Designing a minibinder against MORN repeat containing 2

The starting design is a 77-residue minibinder that lays a helix across the sheet of its target, MORN repeat containing 2 from Gnathostomata, and pairs a strand with the sheet's edge. All structures and changes in binding here come from computation, not measurement.

Target: NQVAVCAELLFLSLQATELAAQGESQSSENLSSTPVSTPEVFKINFIFPNGDKYDGDCTRTSSGIFERNGIGIHTTPNGIVYTGSWKDDKMNGFGRLEHFSGAVYEGNFKDNMFHGLGTYTFPTGAKYTGNFNENRVEGEGQYTDIHGLEWCGNFHFTAAPGLRLKLHM

Starting design: MTKEEAIEAALSMAKELLEMWFELSDDPEEEEEMDSDFSSKDDDGSSFRFEIKAKGKKDKDGEFEYEIEIISVEYND

Folding the sequences together gives this model.
Amino acid sequence: NQVAVCAELLFLSLQATELAAQGESQSSENLSSTPVSTPEVFKINFIFPNGDKYDGDCTRTSSGIFERNGIGIHTTPNGIVYTGSWKDDKMNGFGRLEHFSGAVYEGNFKDNMFHGLGTYTFPTGAKYTGNFNENRVEGEGQYTDIHGLEWCGNFHFTAAPGLRLKLHM
Amino acid sequence: MTKEEAIEAALSMAKELLEMWFELSDDPEEEEEMDSDFSSKDDDGSSFRFEIKAKGKKDKDGEFEYEIEIISVEYND
């Protein structure tokens, strides 16, 4: 019924961007005793085996693997869209994630997860703005309902033991 | 707004926040608890503060179940 929105994007398969970068290969860089730390950035348009698409910036690792790095748009066949920053094949930095349910998160990401300040817009149009840590809401935040009423709150999450849940089931 | 209207609004908000929490959870088999307090002030000068406890878990068929309990209400008109 419910599907973890960011979890679907966190487990994207493989660095399939290797296929997209073959036509954009760069000449060998010179090797010196002084490190050269500026990786080359490619613009690619790639279709993953599962039907996902990526249009944006990409870099090549020292082992030859291409990773999403920079600004790009990733879409899934069922209508999930991420627009924003990427680092080492992960959503990282500022971005916008649109889920096909109508839910939208706009804000900061770290390693494919909501992190830092962000705004989550519910399918109804209500909004929550606050701080996220690994997709979890923490601390003070503001909820604005569809009528414009603003609520200020503080949220404390306590995960119940997984053992109790399994035993109860 | 009236106290009754504020209670309905608080419960509606709590339900949406709990649903957001479960949409963002990366472990759907885990039972989750949320304790929160929040407050608001209406244009007519009425103010209110709620302490709400919400729990969620998956049933045997994998569907999410919710319990939302108002722990305390402060209402001033």

Residues numbered above 77 belong to the target; lower numbers are the binder's unless stated otherwise. The helix rests Leu17, Met20 and Leu24 on target aromatic rings, while the first strand makes backbone hydrogen bonds with Cys152, Asn154, His156 and Thr158. Phe48 and Phe50, on the second strand, meet Trp151. The best design so far is called the parent sequence.

Q: Is the A9R, M13A variant predicted to be worse at binding than the starting design?

A: No, it's better, and becomes the parent sequence. In the helix, Ala9 only grazes Trp151, whereas Arg9 lies against it and His147 and forms a salt bridge with Asp145. Ala13 keeps methionine's contact with Tyr143 but leaves Trp151. The charge pair plausibly helps, though neither mutation is tested alone.

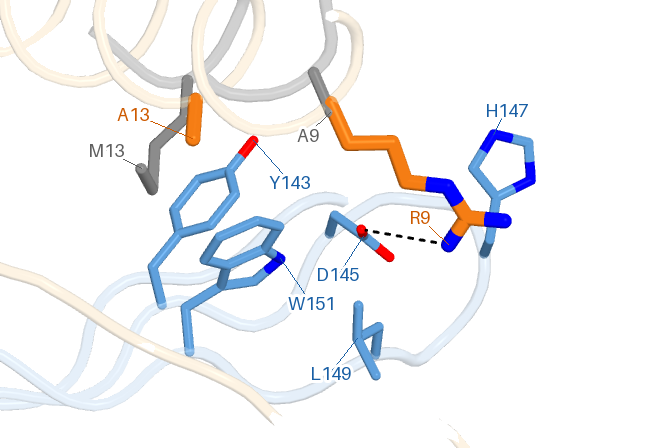
A9R and M13A near Tyr143, Asp145, His147 and Trp151, with old side chains gray, new ones orange and target residues blue. These views use one predicted model apiece and draw its polar contacts as dashes; some don't hold up in repeat predictions, and the text doesn't count them.

Q: Is modelled binding diminished in the L24T, F48L variant?

A: Yes, greatly. Thr24 trades leucine's contact with Phe114 for a hydrogen bond to the Asn135 backbone. Leu48 keeps Trp151 but loses Leu149, and the binder shifts. Reduced hydrophobic cover at either site may be responsible.

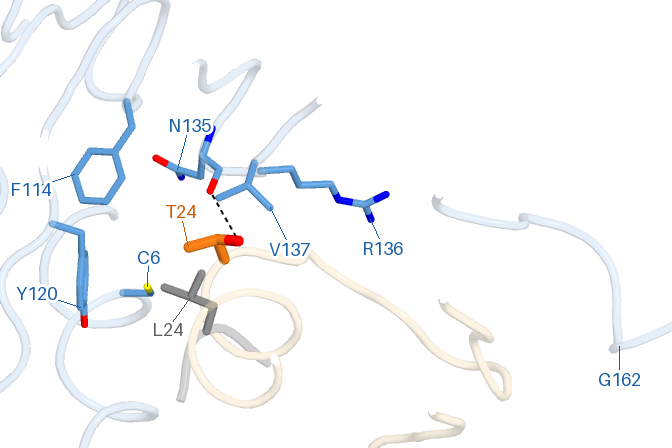
L24T near Phe114, Tyr120 and Asn135.

Q: Is the L24V, D26E, E31D variant expected to be a poorer binder than the parent sequence?

A: Yes, a poorer one. Val24 leaves Phe114 for the target's Val5 and Asn135. Loop position 26 has no lasting contact either way, and strand position 31 stays marginal. Arg9 also loses Trp151 and Met20 loses Tyr128, so the cost may be spread out.

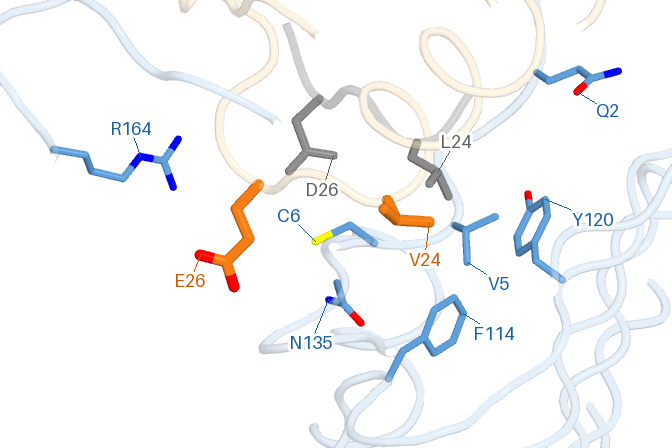
L24V and D26E with the target's Val5, Phe114 and Asn135.

Q: If the binder carried L24A and F48Y, would its predicted binding get stronger?

A: No, it would weaken sharply. Ala24 touches Asn135 instead of Phe114, while Tyr48 loses Leu149 and only skims Trp151. Leu17, Met20 and Trp21 shed contacts too, suggesting a less snug helix.

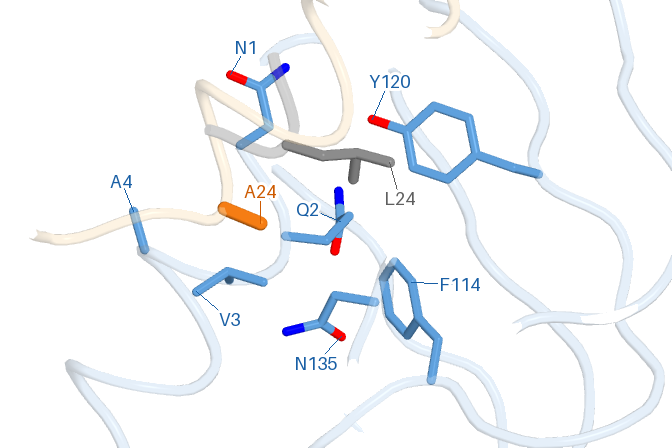
L24A near Phe114, Tyr120 and Asn135.

Q: Is the E16Y, M20Y, S40W variant computed to bind worse than the parent sequence?

A: Yes, far worse. In the parent, Glu16 hydrogen-bonds to Thr124 and Tyr143, Met20 nestles among Tyr120, Phe122 and Tyr128, and Ser40 sits against Leu149 and Trp151. The variant cannot be placed reliably on the target, so crowding by the new rings is only a guess.

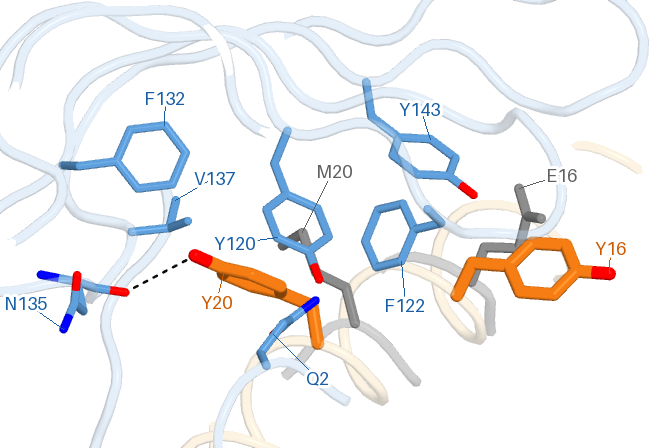
M20Y and E16Y with Tyr120, Phe122 and Tyr143.

Q: Is predicted binding diminished by E16W, L17F and W21V?

A: Yes, severely. Trp16 lies on Phe122, Pro123 and Thr124 without glutamate's hydrogen bonds. Phe17 adds Phe122 to leucine's partners, Tyr128, Tyr143 and Phe155. The small Val21 keeps Phe157 but loses Arg136 and Val137. Any of these helix mutations could bear the cost.

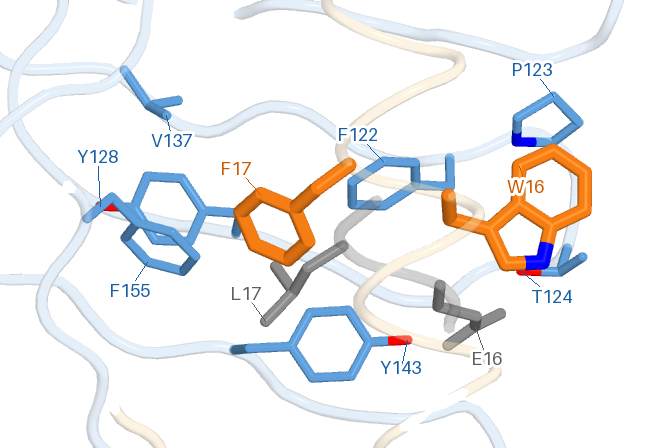
L17F and E16W near Phe122, Thr124, Tyr128 and Tyr143.

Q: Is the E16Y, F38M variant a poorer binder in the model?

A: No, a roughly equivalent one, and the parent sequence stays. Tyr16 rests on Phe122 and Thr124, giving up the hydrogen bonds, while Met38 in the first strand keeps Phe155 but loses Trp151. Neither Glu16's bonds nor Phe38's ring appears essential.

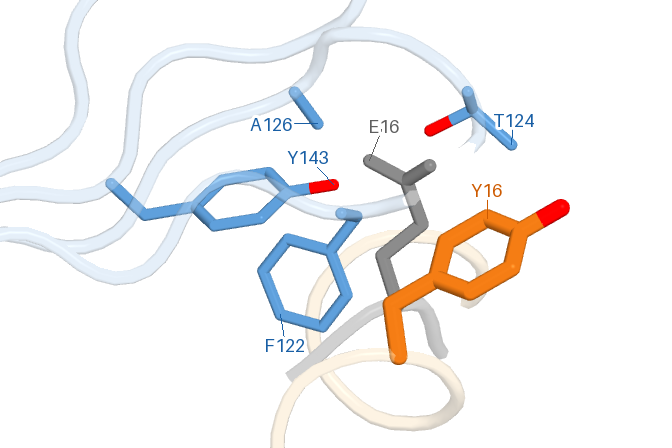
E16Y near Phe122, Thr124 and Tyr143.

Q: Would L17K and L18F strengthen computed binding?

A: No, they would weaken it greatly. Leu17 sits among Tyr128, Tyr143 and Phe155, and Leu18 just brushes Phe157. No dependable arrangement emerges for the variant, but burying lysine's charge in that aromatic patch is a likely penalty.

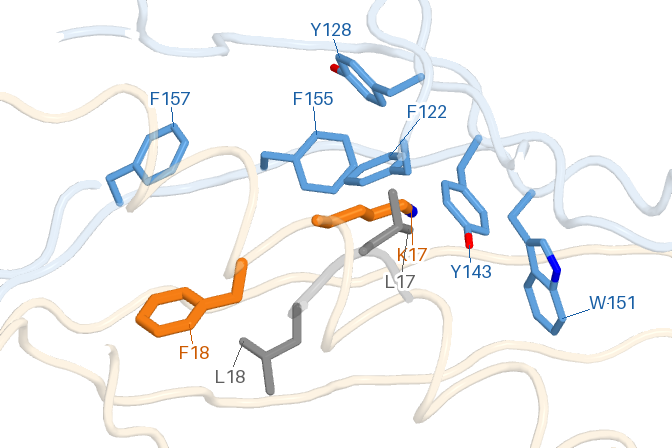
L17K and L18F with Tyr128, Tyr143, Phe155 and Phe157.

Q: Is the A6L, S36H variant predicted to be worse at binding than the parent sequence?

A: Yes, much worse. In the helix, Leu6 hardly reaches the target, like alanine before it, and in the strand His36 meets Phe155 as serine does. The binder moves and Arg9 loses Trp151, but the local contacts do not explain so large a drop.

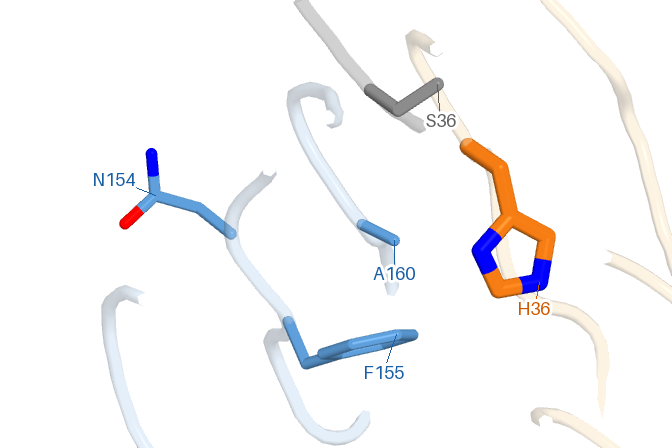
S36H near Asn154 and Phe155.

Q: Is expected binding diminished in the R9S, S40P variant?

A: Yes, greatly. Ser9 keeps Trp151 but loses His147 and the Asp145 salt bridge. Pro40, which cannot donate a hydrogen bond, loses serine's link to the Glu150 backbone. The binder resettles, and new bonds from Lys41 apparently fail to compensate as Phe48 leaves Leu149 and Trp151.

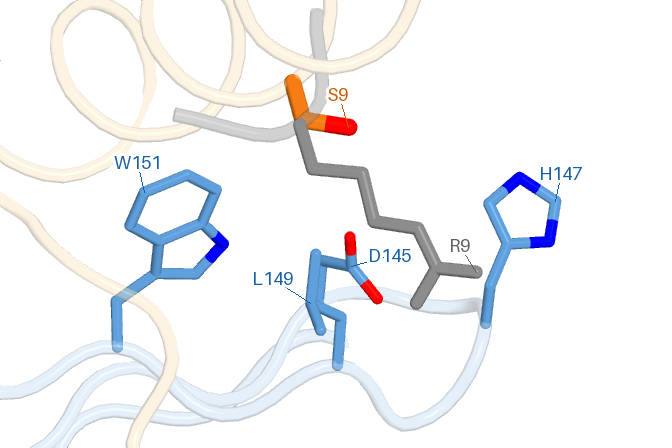
R9S near Asp145, His147 and Trp151.

Q: Do S12Q and F48Y make a poorer predicted binder?

A: Yes, a poorer one. Helix position 12 only grazes Tyr143 either way, while Tyr48 again loses Leu149 and most of its hold on Trp151. That suggests, without isolating it, that a hydroxyl suits this hydrophobic spot badly.

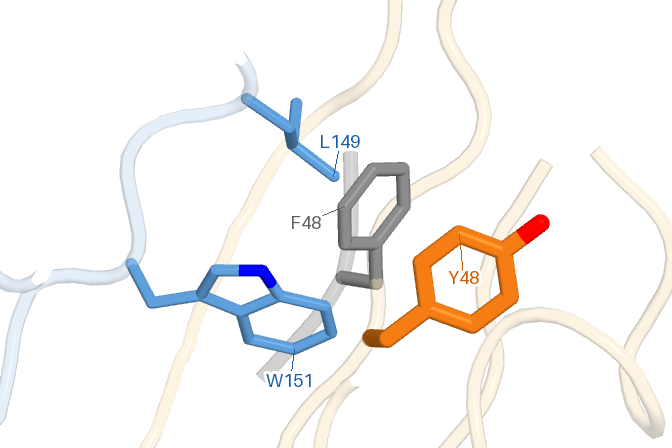
F48Y near Leu149 and Trp151.

Q: If the binder carried E23Y, M34V and S40A, would modelled binding get stronger?

A: No, it would weaken. Tyr23 in the helix swaps a hydrogen bond to Tyr120 for contacts with the target's Ala4 and Cys6. Val34 retains Phe157, and Ala40 keeps its packing but lacks serine's bond to Glu150. The lost hydrogen bonds may outweigh the gains.

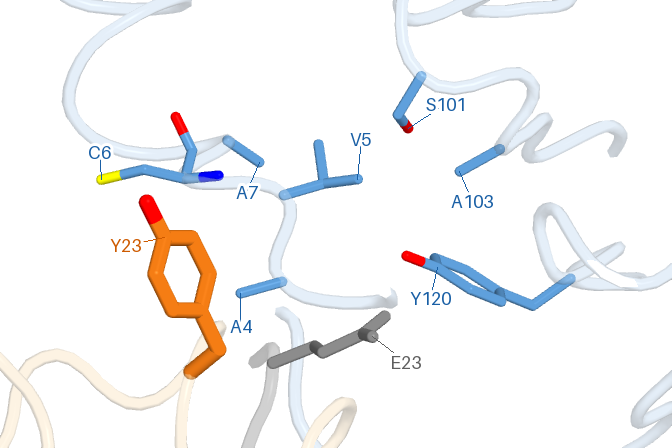
E23Y near the target's Ala4, Cys6 and Tyr120.

Q: Is the D37L, S40K variant expected to bind worse than the parent sequence?

A: Yes, far worse. Leu37 preserves the backbone pairing with Asn154, but Lys40 loses the bond to Glu150. The binder shifts, parting Glu33 from Thr158 and Phe48 from Leu149 and Trp151. Every step replacing Ser40 fares worse, hinting that its small size and hydroxyl matter, though it never changes alone.

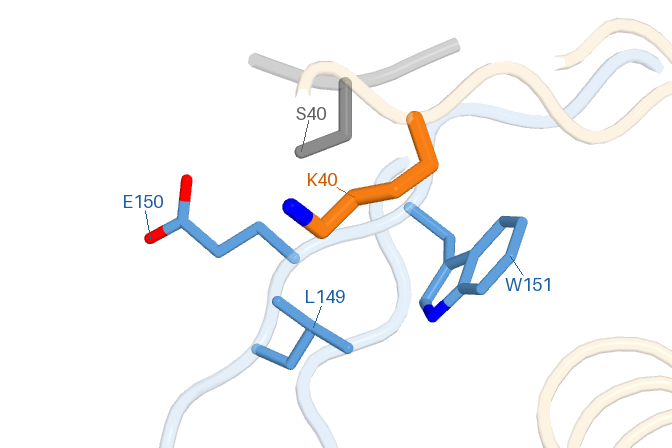
S40K near Leu149, Glu150 and Trp151.

Q: Is computed binding diminished in the L24V, S25T variant?

A: No, it is enhanced, and both mutations join the parent sequence. With the binder repositioned, Val24 keeps Phe114 and adds the target's Cys6 and Asn135. In the loop, Thr25 hydrogen-bonds to Asn135, where serine scarcely met the target. L24V also appears in an earlier losing step, so its value probably depends on the accompanying mutations.

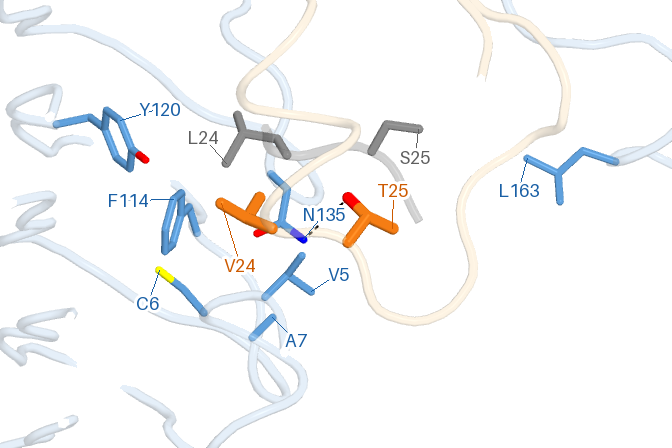
L24V and S25T near the target's Cys6, Phe114 and Asn135.

Q: Is the F22M, E33F variant predicted to be a poorer binder than the parent sequence?

A: Yes, a poorer one. Helix position 22 has no stable contact in either form, and Phe33 keeps the backbone bond to Thr158 while adding Ala159. The cost may be indirect: Leu17 and Leu18 lose packing, although Met20 and Trp21 regain some.

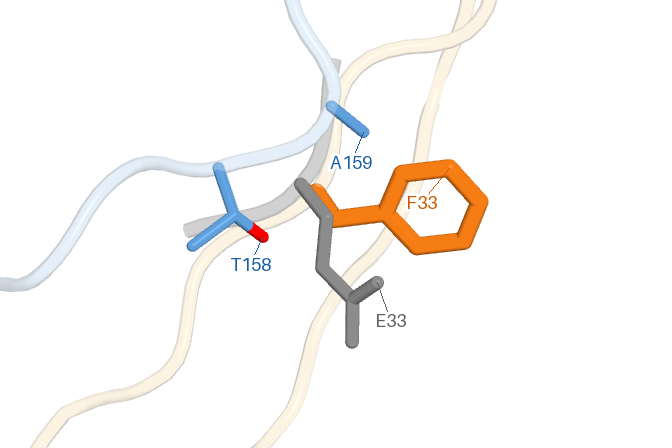
E33F near Thr158 and Ala159.

Q: With W21Y, E33Q and F38A, would predicted binding get stronger?

A: Yes, it would, and all three are carried forward. Tyr21 keeps Asn135 and Arg136, adds Phe157, and hydrogen-bonds to Arg136 instead of the Glu134 backbone. Gln33 supplements its backbone pairing with a further hydrogen bond to Thr158. Ala38 still touches Trp151 and Phe155. A better polar fit is plausible, but the credit cannot be divided.

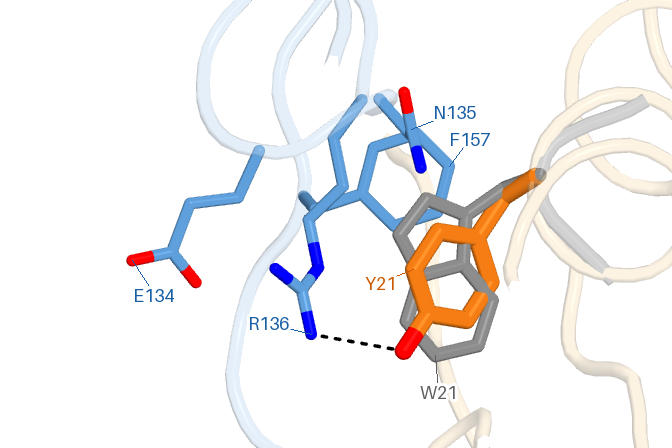
W21Y near Glu134, Asn135, Arg136 and Phe157, with the old binder overlaid on the new pose.

Q: Is the L17F, F48H variant modelled as worse at binding than the parent sequence?

A: Yes, far worse. Phe17 adds Val137 to leucine's contacts, while the more polar His48 loses Leu149. The binder moves, and Ala10, Met20 and Val24 lose packing. The larger ring may displace the helix, though His48 could equally be responsible.

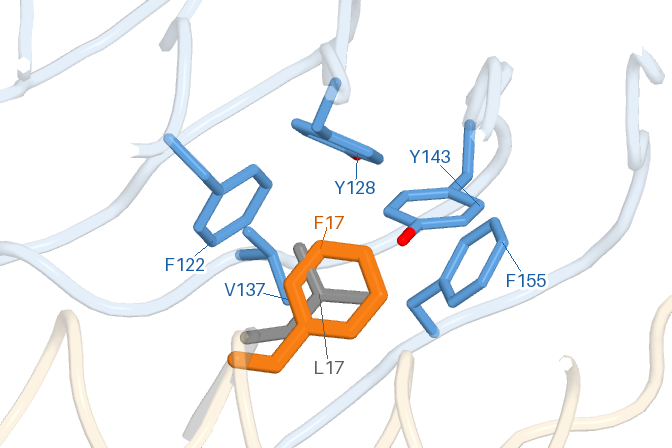
L17F near Phe122, Tyr128, Val137, Tyr143 and Phe155.

The best design carries A9R, M13A, W21Y, L24V, S25T, E33Q and F38A. It is predicted to bind far better than the start, with a confidently modelled interface.

Final design: MTKEEAIERALSAAKELLEMYFEVTDDPEEEEQMDSDASSKDDDGSSFRFEIKAKGKKDKDGEFEYEIEIISVEYND

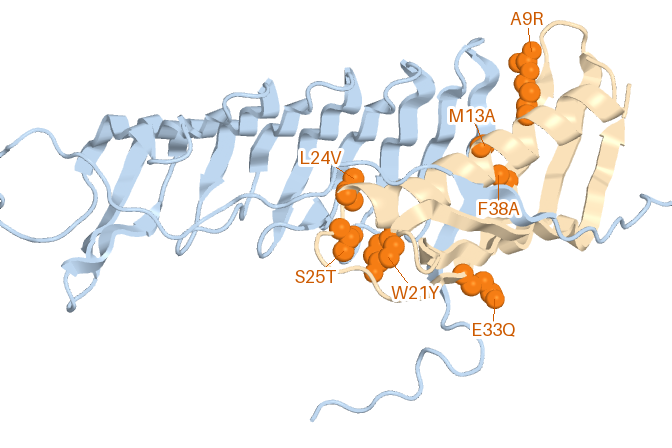
The final complex, with the target pale blue, the binder pale orange and side chains that differ from the start as orange spheres.

The predictions favor a strand paired along the target's edge through binder positions 33, 35, 37 and 39, and a helix setting nonaromatic hydrophobic side chains, Leu17, Met20 and Val24, on its aromatic face. Around Leu149 and Trp151, they favor Phe48 and a small hydrogen-bonding Ser40, while alanine suffices at 13 and 38. At the rim they favor polar partners: Arg9 for Asp145, Tyr21 for Arg136, Thr25 for Asn135 and Gln33 for Thr158.

They disfavor designs with lysine or phenylalanine at 17, alanine or threonine at 24, or the tested replacements for Ser40 and Phe48. Because every step combines mutations, each of these single-position preferences remains an inference.